Redesigning a nanobody against Gar1

The binder covers a patch of beta strands and neighbouring loops on Gar1, an H/ACA RNA-protein complex protein from Nitrososphaerota. Every structure and outcome here is computed, and none is measured.

Target, possibly a single domain: MPKVTRRRYLLGTVYRSDEGKILVKASSIPNLGDKVLDNKLREIGYVSNVLGPASSPFVVVKLIKEIELPEGTELYGRR

Starting nanobody: QVQLVESGGGVVQAGGSLRLSCAASGSLFLINRMAWYRQAPGNVRRLVAAIRTFDGSTNYEDSVRGRFTISRDNAENTVSLQMNSLKPEDTAIYYCNVQFYNVESVGLVNSWGQGTQVTVSS

Numbering is sequential along each chain, not by an antibody scheme. Initially, the binder's CDR1 rests F29 on target F58 and N32 on target L51. In CDR2, F54 lies against target I29, V50 and A54. In CDR3, Y101 covers target L51 and V60, V103 meets target Y15 and R16, and V106 meets target R16, K21 and L23. Each step makes replacements in the binder and is compared with the reference, the best design so far.

1. Problem: Is N32I/L108Q predicted to undermine what the reference does well? Solution: No, it keeps pace. The binder adopts a different pose, in which I32 lacks the contact N32 had with target L51. Position 108, in CDR3, has no lasting contact as either leucine or glutamine. The changed pose obscures each replacement's effect, and the starting design remains the reference.

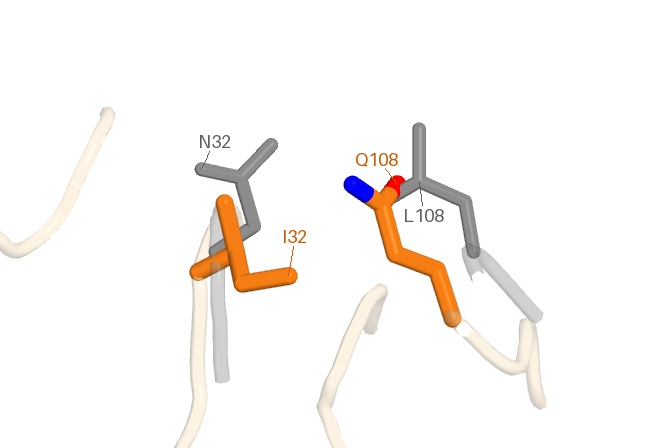
N32I/L108Q, with the old binder laid onto the new pose; old side chains are gray, new ones orange and target residues blue, though none is near enough to draw here. In every panel, a dashed line is a polar contact in that particular model; the text goes by what most predictions agree on, which may be fewer bonds.

2. Problem: True or false: F54Y/E104L strengthens predicted binding. Solution: False; it is essentially unchanged, although the variant cannot be placed reliably. Tyrosine adds a hydroxyl to a ring that sat against nonpolar target I29, V50 and A54. Leucine removes a CDR3 charge that only grazed target R16 and D18. The new contacts are unknown, and neither replacement is kept.

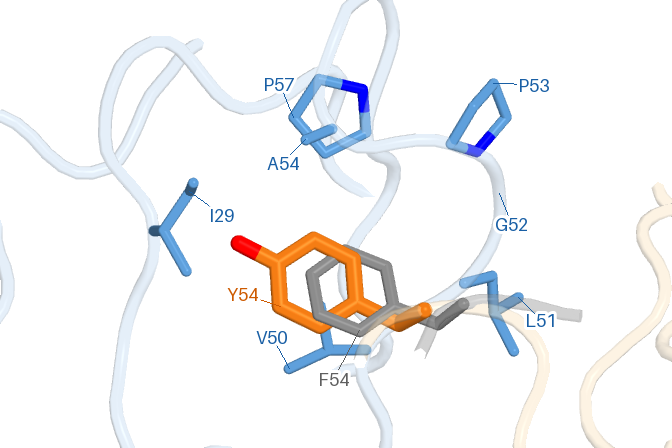
F54Y beside target I29, V50 and A54.

3. Problem: For predicted binding, is F29E/F54Q an upgrade or a downgrade? Solution: A downgrade, with no trustworthy pose. Both phenylalanines lay on hydrophobic surface, F29 on target F58 and F54 around target V50. Charged or polar groups would plausibly pay to shed water there without gaining a partner, though either replacement could be responsible.

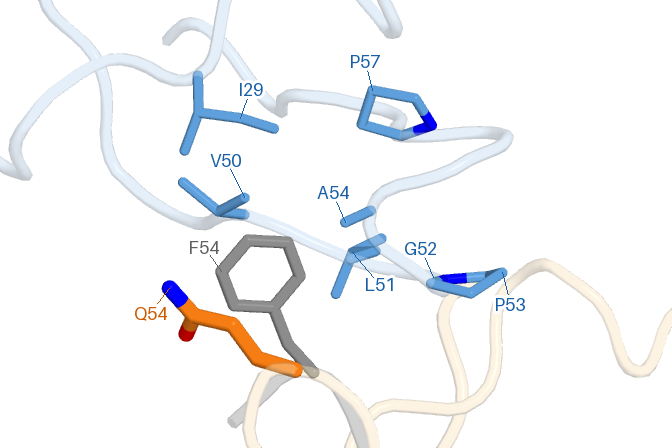
F54Q beside target I29, V50 and A54.

4. Problem: Would N32R be expected to make binding worse or better? Solution: Worse. The small asparagine rested on target L51, whereas the arginine variant has no dependable pose. A long, charged side chain may be hard to accommodate against that leucine. N32 stays.

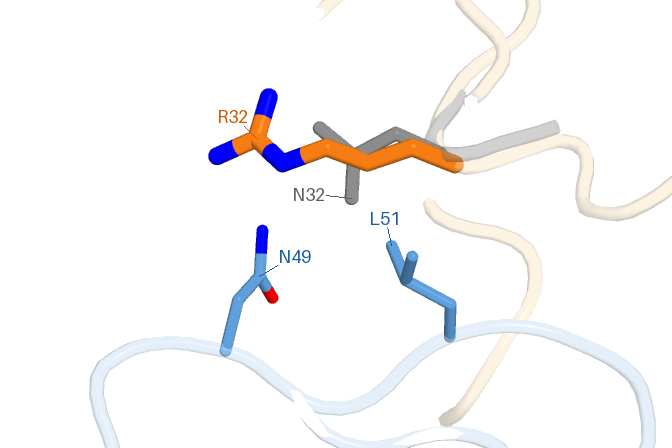
N32R, laid onto the earlier design's pose, near target N49 and L51.

5. Problem: Is F54N/Y101F a stronger or weaker predicted binder than the reference? Solution: Weaker, and its placement is uncertain. Asparagine puts a short amide where F54 covered target I29, V50 and A54, while phenylalanine keeps the ring that met target L51 and V60 but drops its hydroxyl. As in step 3, a polar residue at binder position 54 accompanies a loss, without being tested alone.

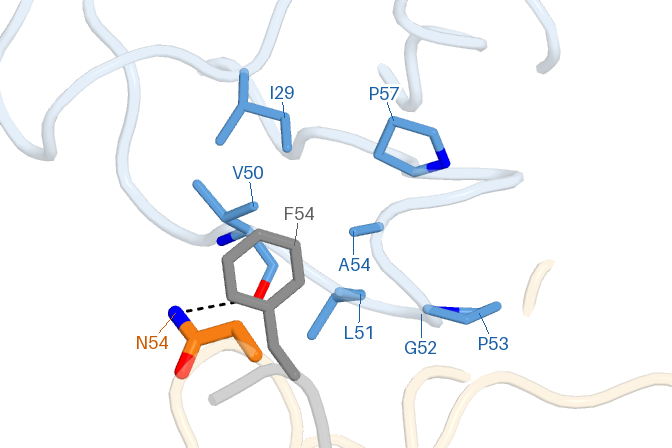
F54N beside target I29, V50 and A54.

6. Problem: Is F29M/V106E expected to undermine the reference's binding? Solution: Yes, and no convincing pose emerges. Methionine removes the ring that met target F58. Glutamate might seem to suit target R16 and K21, but V106 packed against them and L23, and acidic target D18 and E19 lie nearby. A charge may be a poor substitute for that packing, though the two replacements cannot be separated.

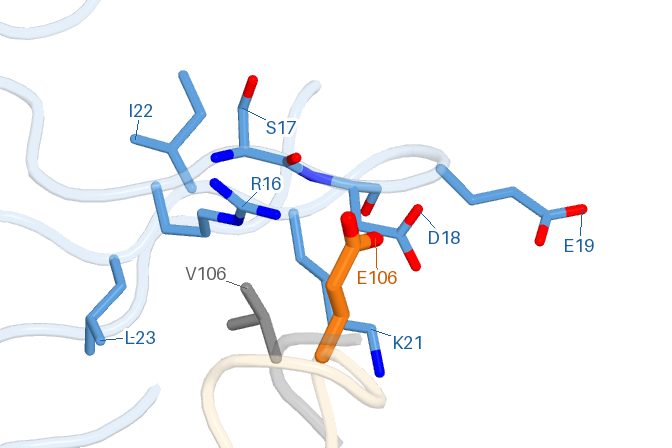
V106E, laid onto the earlier design's pose, near target R16, D18, E19, K21 and L23.

7. Problem: True or false: V106M strengthens predicted binding. Solution: True, it improves. Valine touched target R16, K21 and L23; methionine lies against R16, K21 and I22 and adds a backbone hydrogen bond to K21. Elsewhere, binder I31 gains a backbone-to-backbone hydrogen bond with target G52. Arginine and lysine have long hydrocarbon stems, which a flexible, nonpolar side chain can probably follow better than valine. This variant becomes the reference.

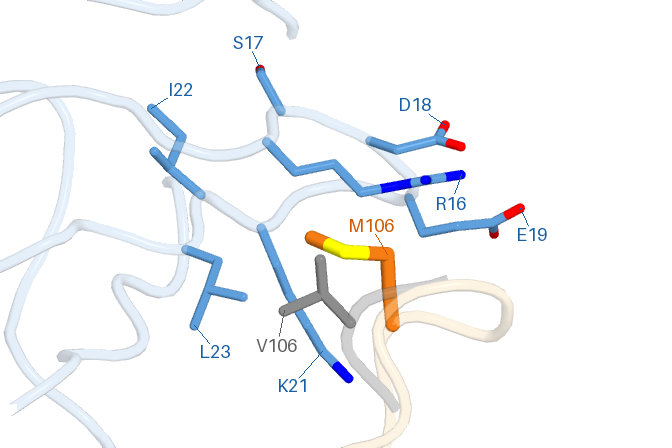
V106M among target R16, K21, I22 and L23.

8. Problem: Is L30N/T53I a predicted upgrade or downgrade? Solution: A downgrade. In CDR1, L30 nestled against target L23, L51 and F58, but asparagine only brushes L51. In CDR2, isoleucine turns threonine's glancing contact with target G52 into real packing. The likeliest reading is that uncovering the hydrophobic cluster costs more than this gains, and neither replacement is kept.

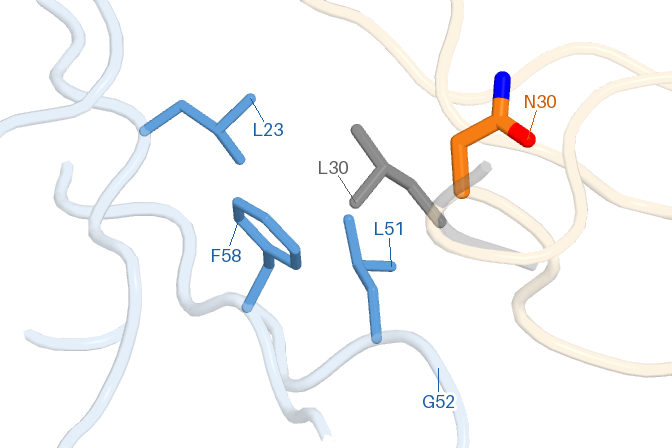
L30N beside target L23, L51 and F58.

9. Problem: Would T53V/Y101W make predicted binding worse or better? Solution: Much better. Tryptophan keeps tyrosine's contacts with target L51 and V60 and extends to K21 and L23. Valine swaps threonine's hydroxyl for a methyl and lightly touches target G52 and P53. The gain comes despite binder V103 losing a backbone hydrogen bond to target R16. The broader ring is an appealing explanation, but the replacements arrive together, and both enter the reference.

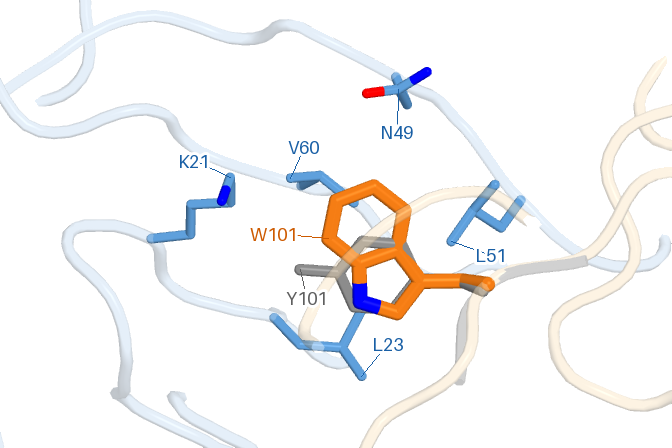
Y101W over target K21, L23, L51 and V60.

10. Problem: Is Q99G/W101Y expected to bind more strongly or more weakly than the reference? Solution: Far more weakly. Tyrosine still meets target L23, L51 and V60 but no longer K21. Binder I31 loses its backbone bond with target G52, while V103 regains its bond to target R16. Binder position 99 makes no steady contact either way, yet glycine could loosen CDR3, so the smaller ring may be only part of the cause.

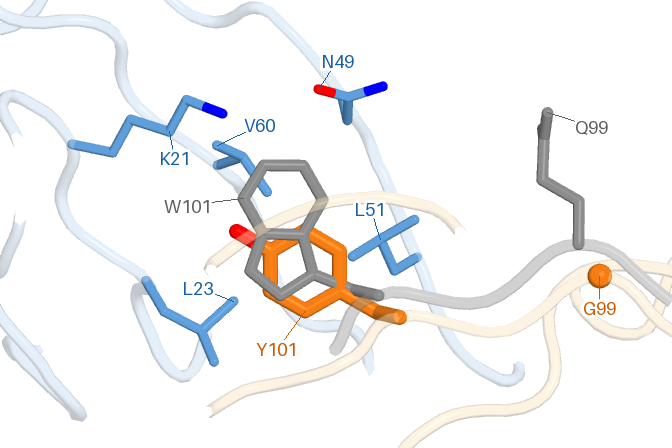
Q99G/W101Y, with target K21, L23, L51 and V60.

11. Problem: Is N32Q/V103P predicted to undermine the reference? Solution: Yes. Glutamine still rests on target L51, and proline trades valine's packing on target R16 for a backbone hydrogen bond. Binder F29 gains target L23, and V53 settles onto target G52 and P53. However, binder W101 loses target L23, and I31 loses its bond with target G52. A longer amide or a stiffer CDR3 may shift the fit unfavorably.

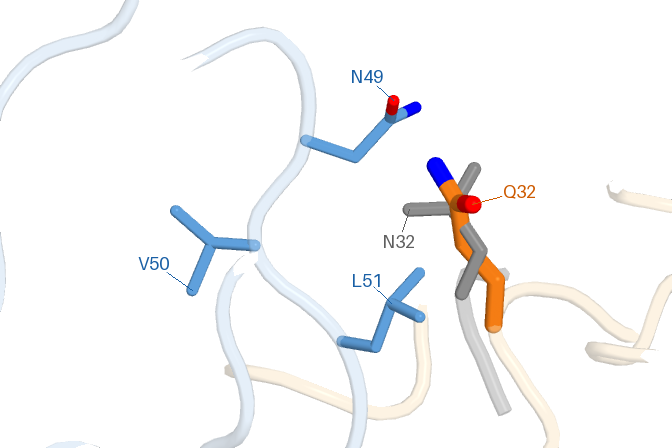
N32Q beside target N49, V50 and L51.

12. Problem: True or false: L30I/F54L strengthens predicted binding. Solution: True, it improves. In this reference L30 meets target L23 and F58, and isoleucine adds L51. L54 gives up target I29 but keeps V50 and A54, forming a backbone-to-backbone hydrogen bond with A54. Binder V53 packs onto target G52 and P53, and V103 exchanges packing on target R16 for a backbone bond. Binder F29 leaves target F58, and M106 leaves target D18. The new hydrophobic shapes may seat the loops more closely, and both are carried forward.

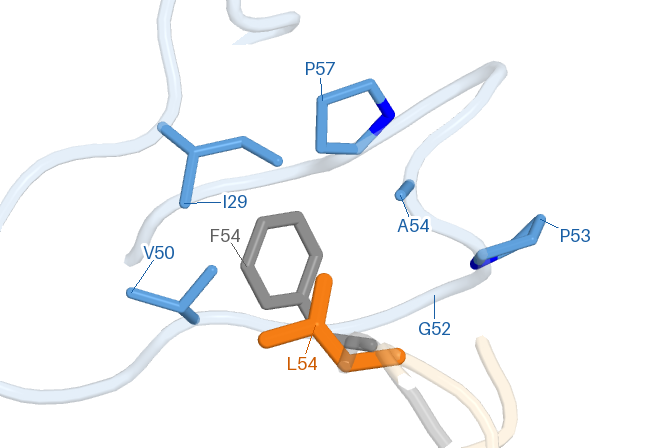
F54L beside target I29, V50 and A54.

13. Problem: Is L54F/L108R an upgrade or a downgrade in predicted binding? Solution: A downgrade. Phenylalanine recovers target I29 and keeps the packing and backbone bond at A54, but loses V50. L108 grazed target N49 and L51; arginine grazes only N49. Binder N32 gains a hydrogen bond to the backbone of target G52 as I31 loses its own, and M106 leaves target E19. Either the bulkier ring or the new charge could be at fault.

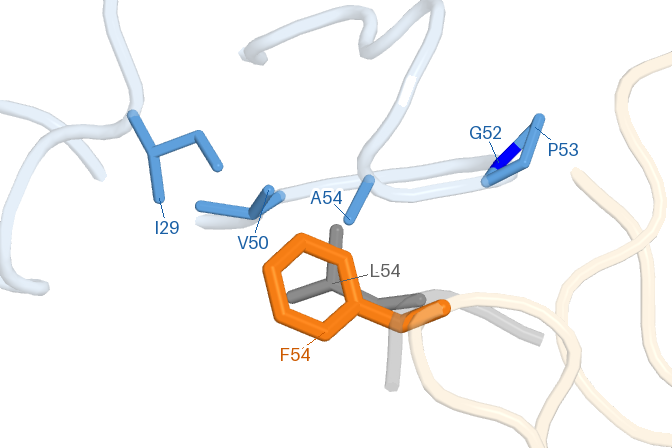
L54F beside target I29, V50 and A54.

14. Problem: Would I31V/E104D be expected to make binding worse or better? Solution: Neither. Valine preserves the backbone bond with target G52, which needs no particular side chain. Aspartate forms a salt bridge with target R16 in place of glutamate's backbone hydrogen bond, apparently an even trade. The reference stands.

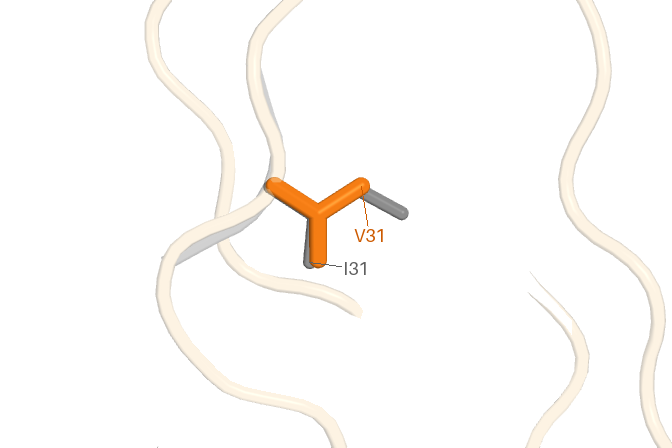
I31V, with no target residue near enough to draw.

15. Problem: Is I31Y/F100Y a stronger or weaker predicted binder than the reference? Solution: Stronger. Binder Y31 keeps the same backbone bond with target G52, and position 100, in CDR3, has no lasting target contact before or after. Binder L54 now reaches target I29, but the contacts at the replaced positions do not explain the gain. Both tyrosines join the reference.

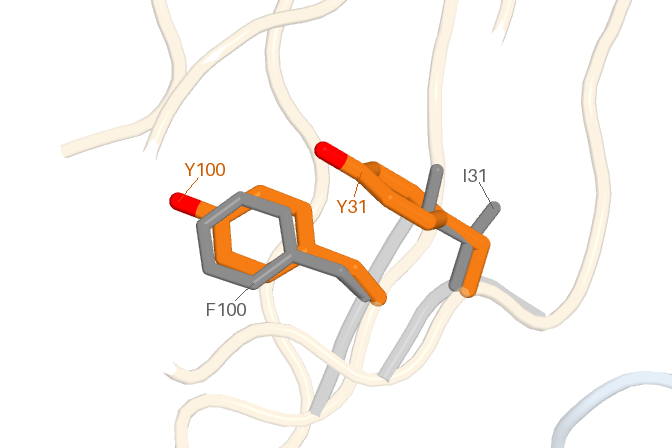
I31Y/F100Y, with no target residue near enough to draw.

16. Problem: Is I30L predicted to undermine the reference? Solution: Yes. Isoleucine spans target L23, L51 and F58, whereas leucine retains only L23. CDR1 appears to shift, with binder L28 meeting target P53, and F29 packing on target F58 and bonding to the G52 backbone. Binder V103 loses target L23, and both V103 and E104 lose their backbone bonds to target R16. This lone replacement between isomers suggests that the position of the branch matters.

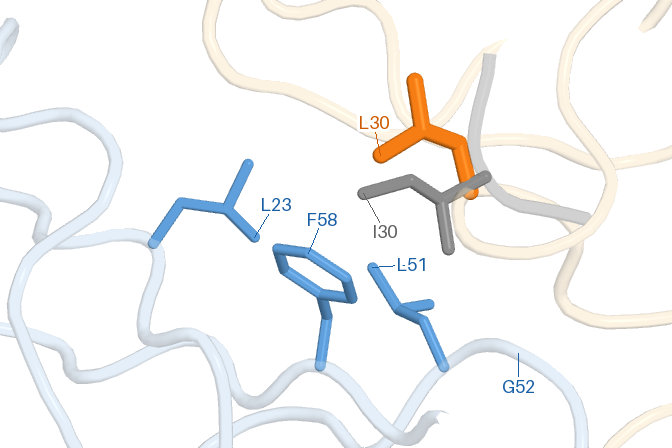
I30L beside target L23, L51 and F58.

17. Problem: True or false: Y31I/V53T strengthens predicted binding. Solution: False; it gets weaker. Binder position 31 keeps its backbone bond with target G52. V53 packed on target G52 and P53, but threonine merely skims them and A54. A hydroxyl may suit this nonpolar spot less than a methyl does, although losing the tyrosine could also contribute.

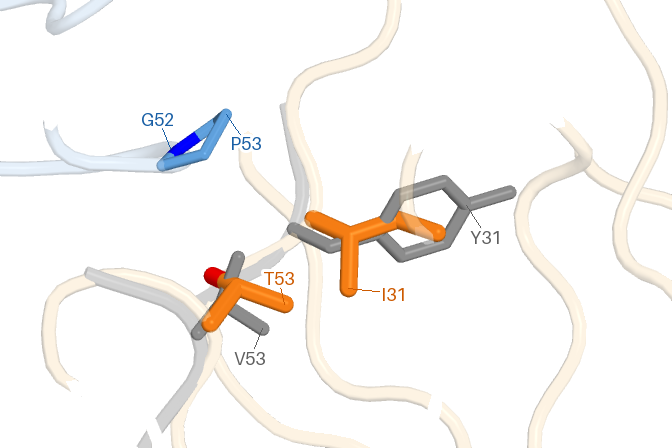
Y31I/V53T, with target G52 and P53.

18. Problem: For predicted binding, is R52G an upgrade or a downgrade? Solution: A large downgrade. Binder R52, in CDR2, only grazed target V50, and glycine makes no steady contact. The losses lie elsewhere: binder L54's backbone bond with target G52, V103's packing on target L23 and E104's bond to target R16, although V103 gains packing on R16. The arginine probably supports the loops' shape, which a flexible glycine cannot.

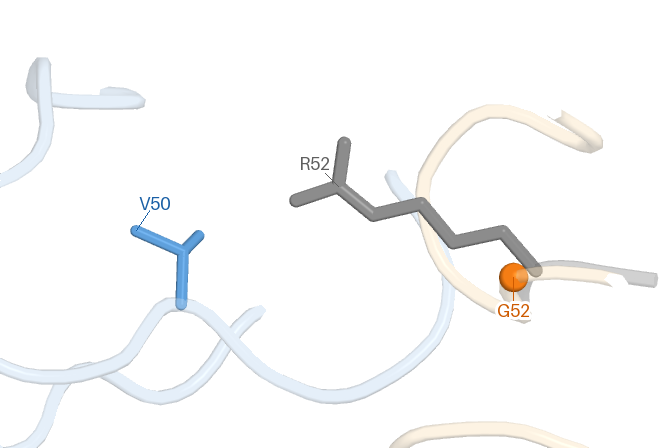
R52G near target V50.

19. Problem: Would Y31L make predicted binding worse or better? Solution: Neither. Leucine makes the same backbone bond with target G52, so an aromatic ring seems unnecessary here. Whether step 15 gained from Y100 or from replacing isoleucine remains open. The reference keeps Y31.

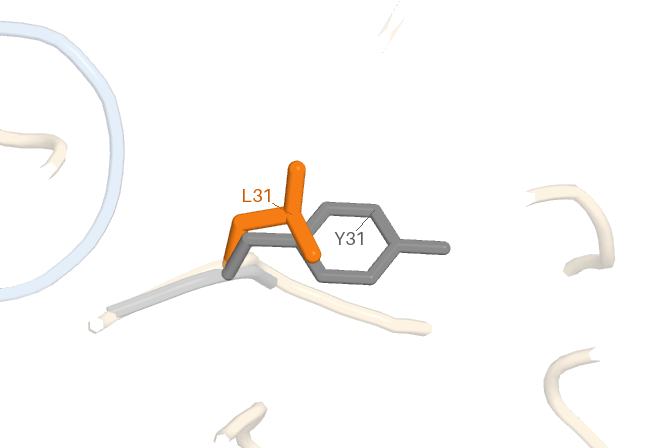
Y31L, with no target residue near enough to draw.

The best design is the one from step 15, carrying L30I/I31Y/T53V/F54L/F100Y/Y101W/V106M. It is predicted to bind far better than the starting nanobody, and its interface is modelled with confidence.

Final sequence: QVQLVESGGGVVQAGGSLRLSCAASGSLFIYNRMAWYRQAPGNVRRLVAAIRVLDGSTNYEDSVRGRFTISRDNAENTVSLQMNSLKPEDTAIYYCNVQYWNVESMGLVNSWGQGTQVTVSS

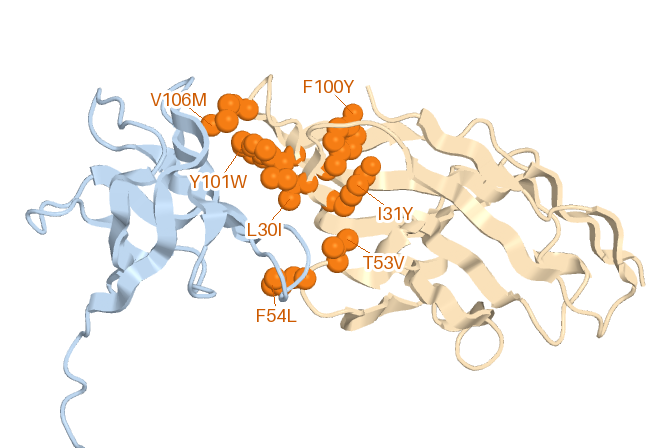
The final complex, with the target pale blue, the binder pale orange and side chains that differ from the start shown as orange spheres.

The predictions favor a binder that covers Gar1's hydrophobic strands with well-shaped nonpolar side chains. Binder position 30 prefers isoleucine to leucine against target L23, L51 and F58, and position 106 prefers methionine to valine along target R16 through L23. On the evidence of paired replacements, position 101 favors a broad tryptophan across target K21, L23, L51 and V60. On the same footing, positions 53 and 54 favor valine on target G52 and P53 and leucine against target I29, V50 and A54.

Backbone hydrogen bonds complete the modelled interface, joining binder 31 to target G52, 54 to G52 and A54, 103 and 104 to R16, and 106 to K21. Binder position 31 tolerates different side chains, while the small N32 on target L51 and the seemingly peripheral binder R52 are best retained. The predictions argue against arginine at binder 32 and glycine at 52. More tentatively, they also discourage glycine at 99, amides at 30 or 54, and glutamate at 29 or 106, even where positive target residues lie close by.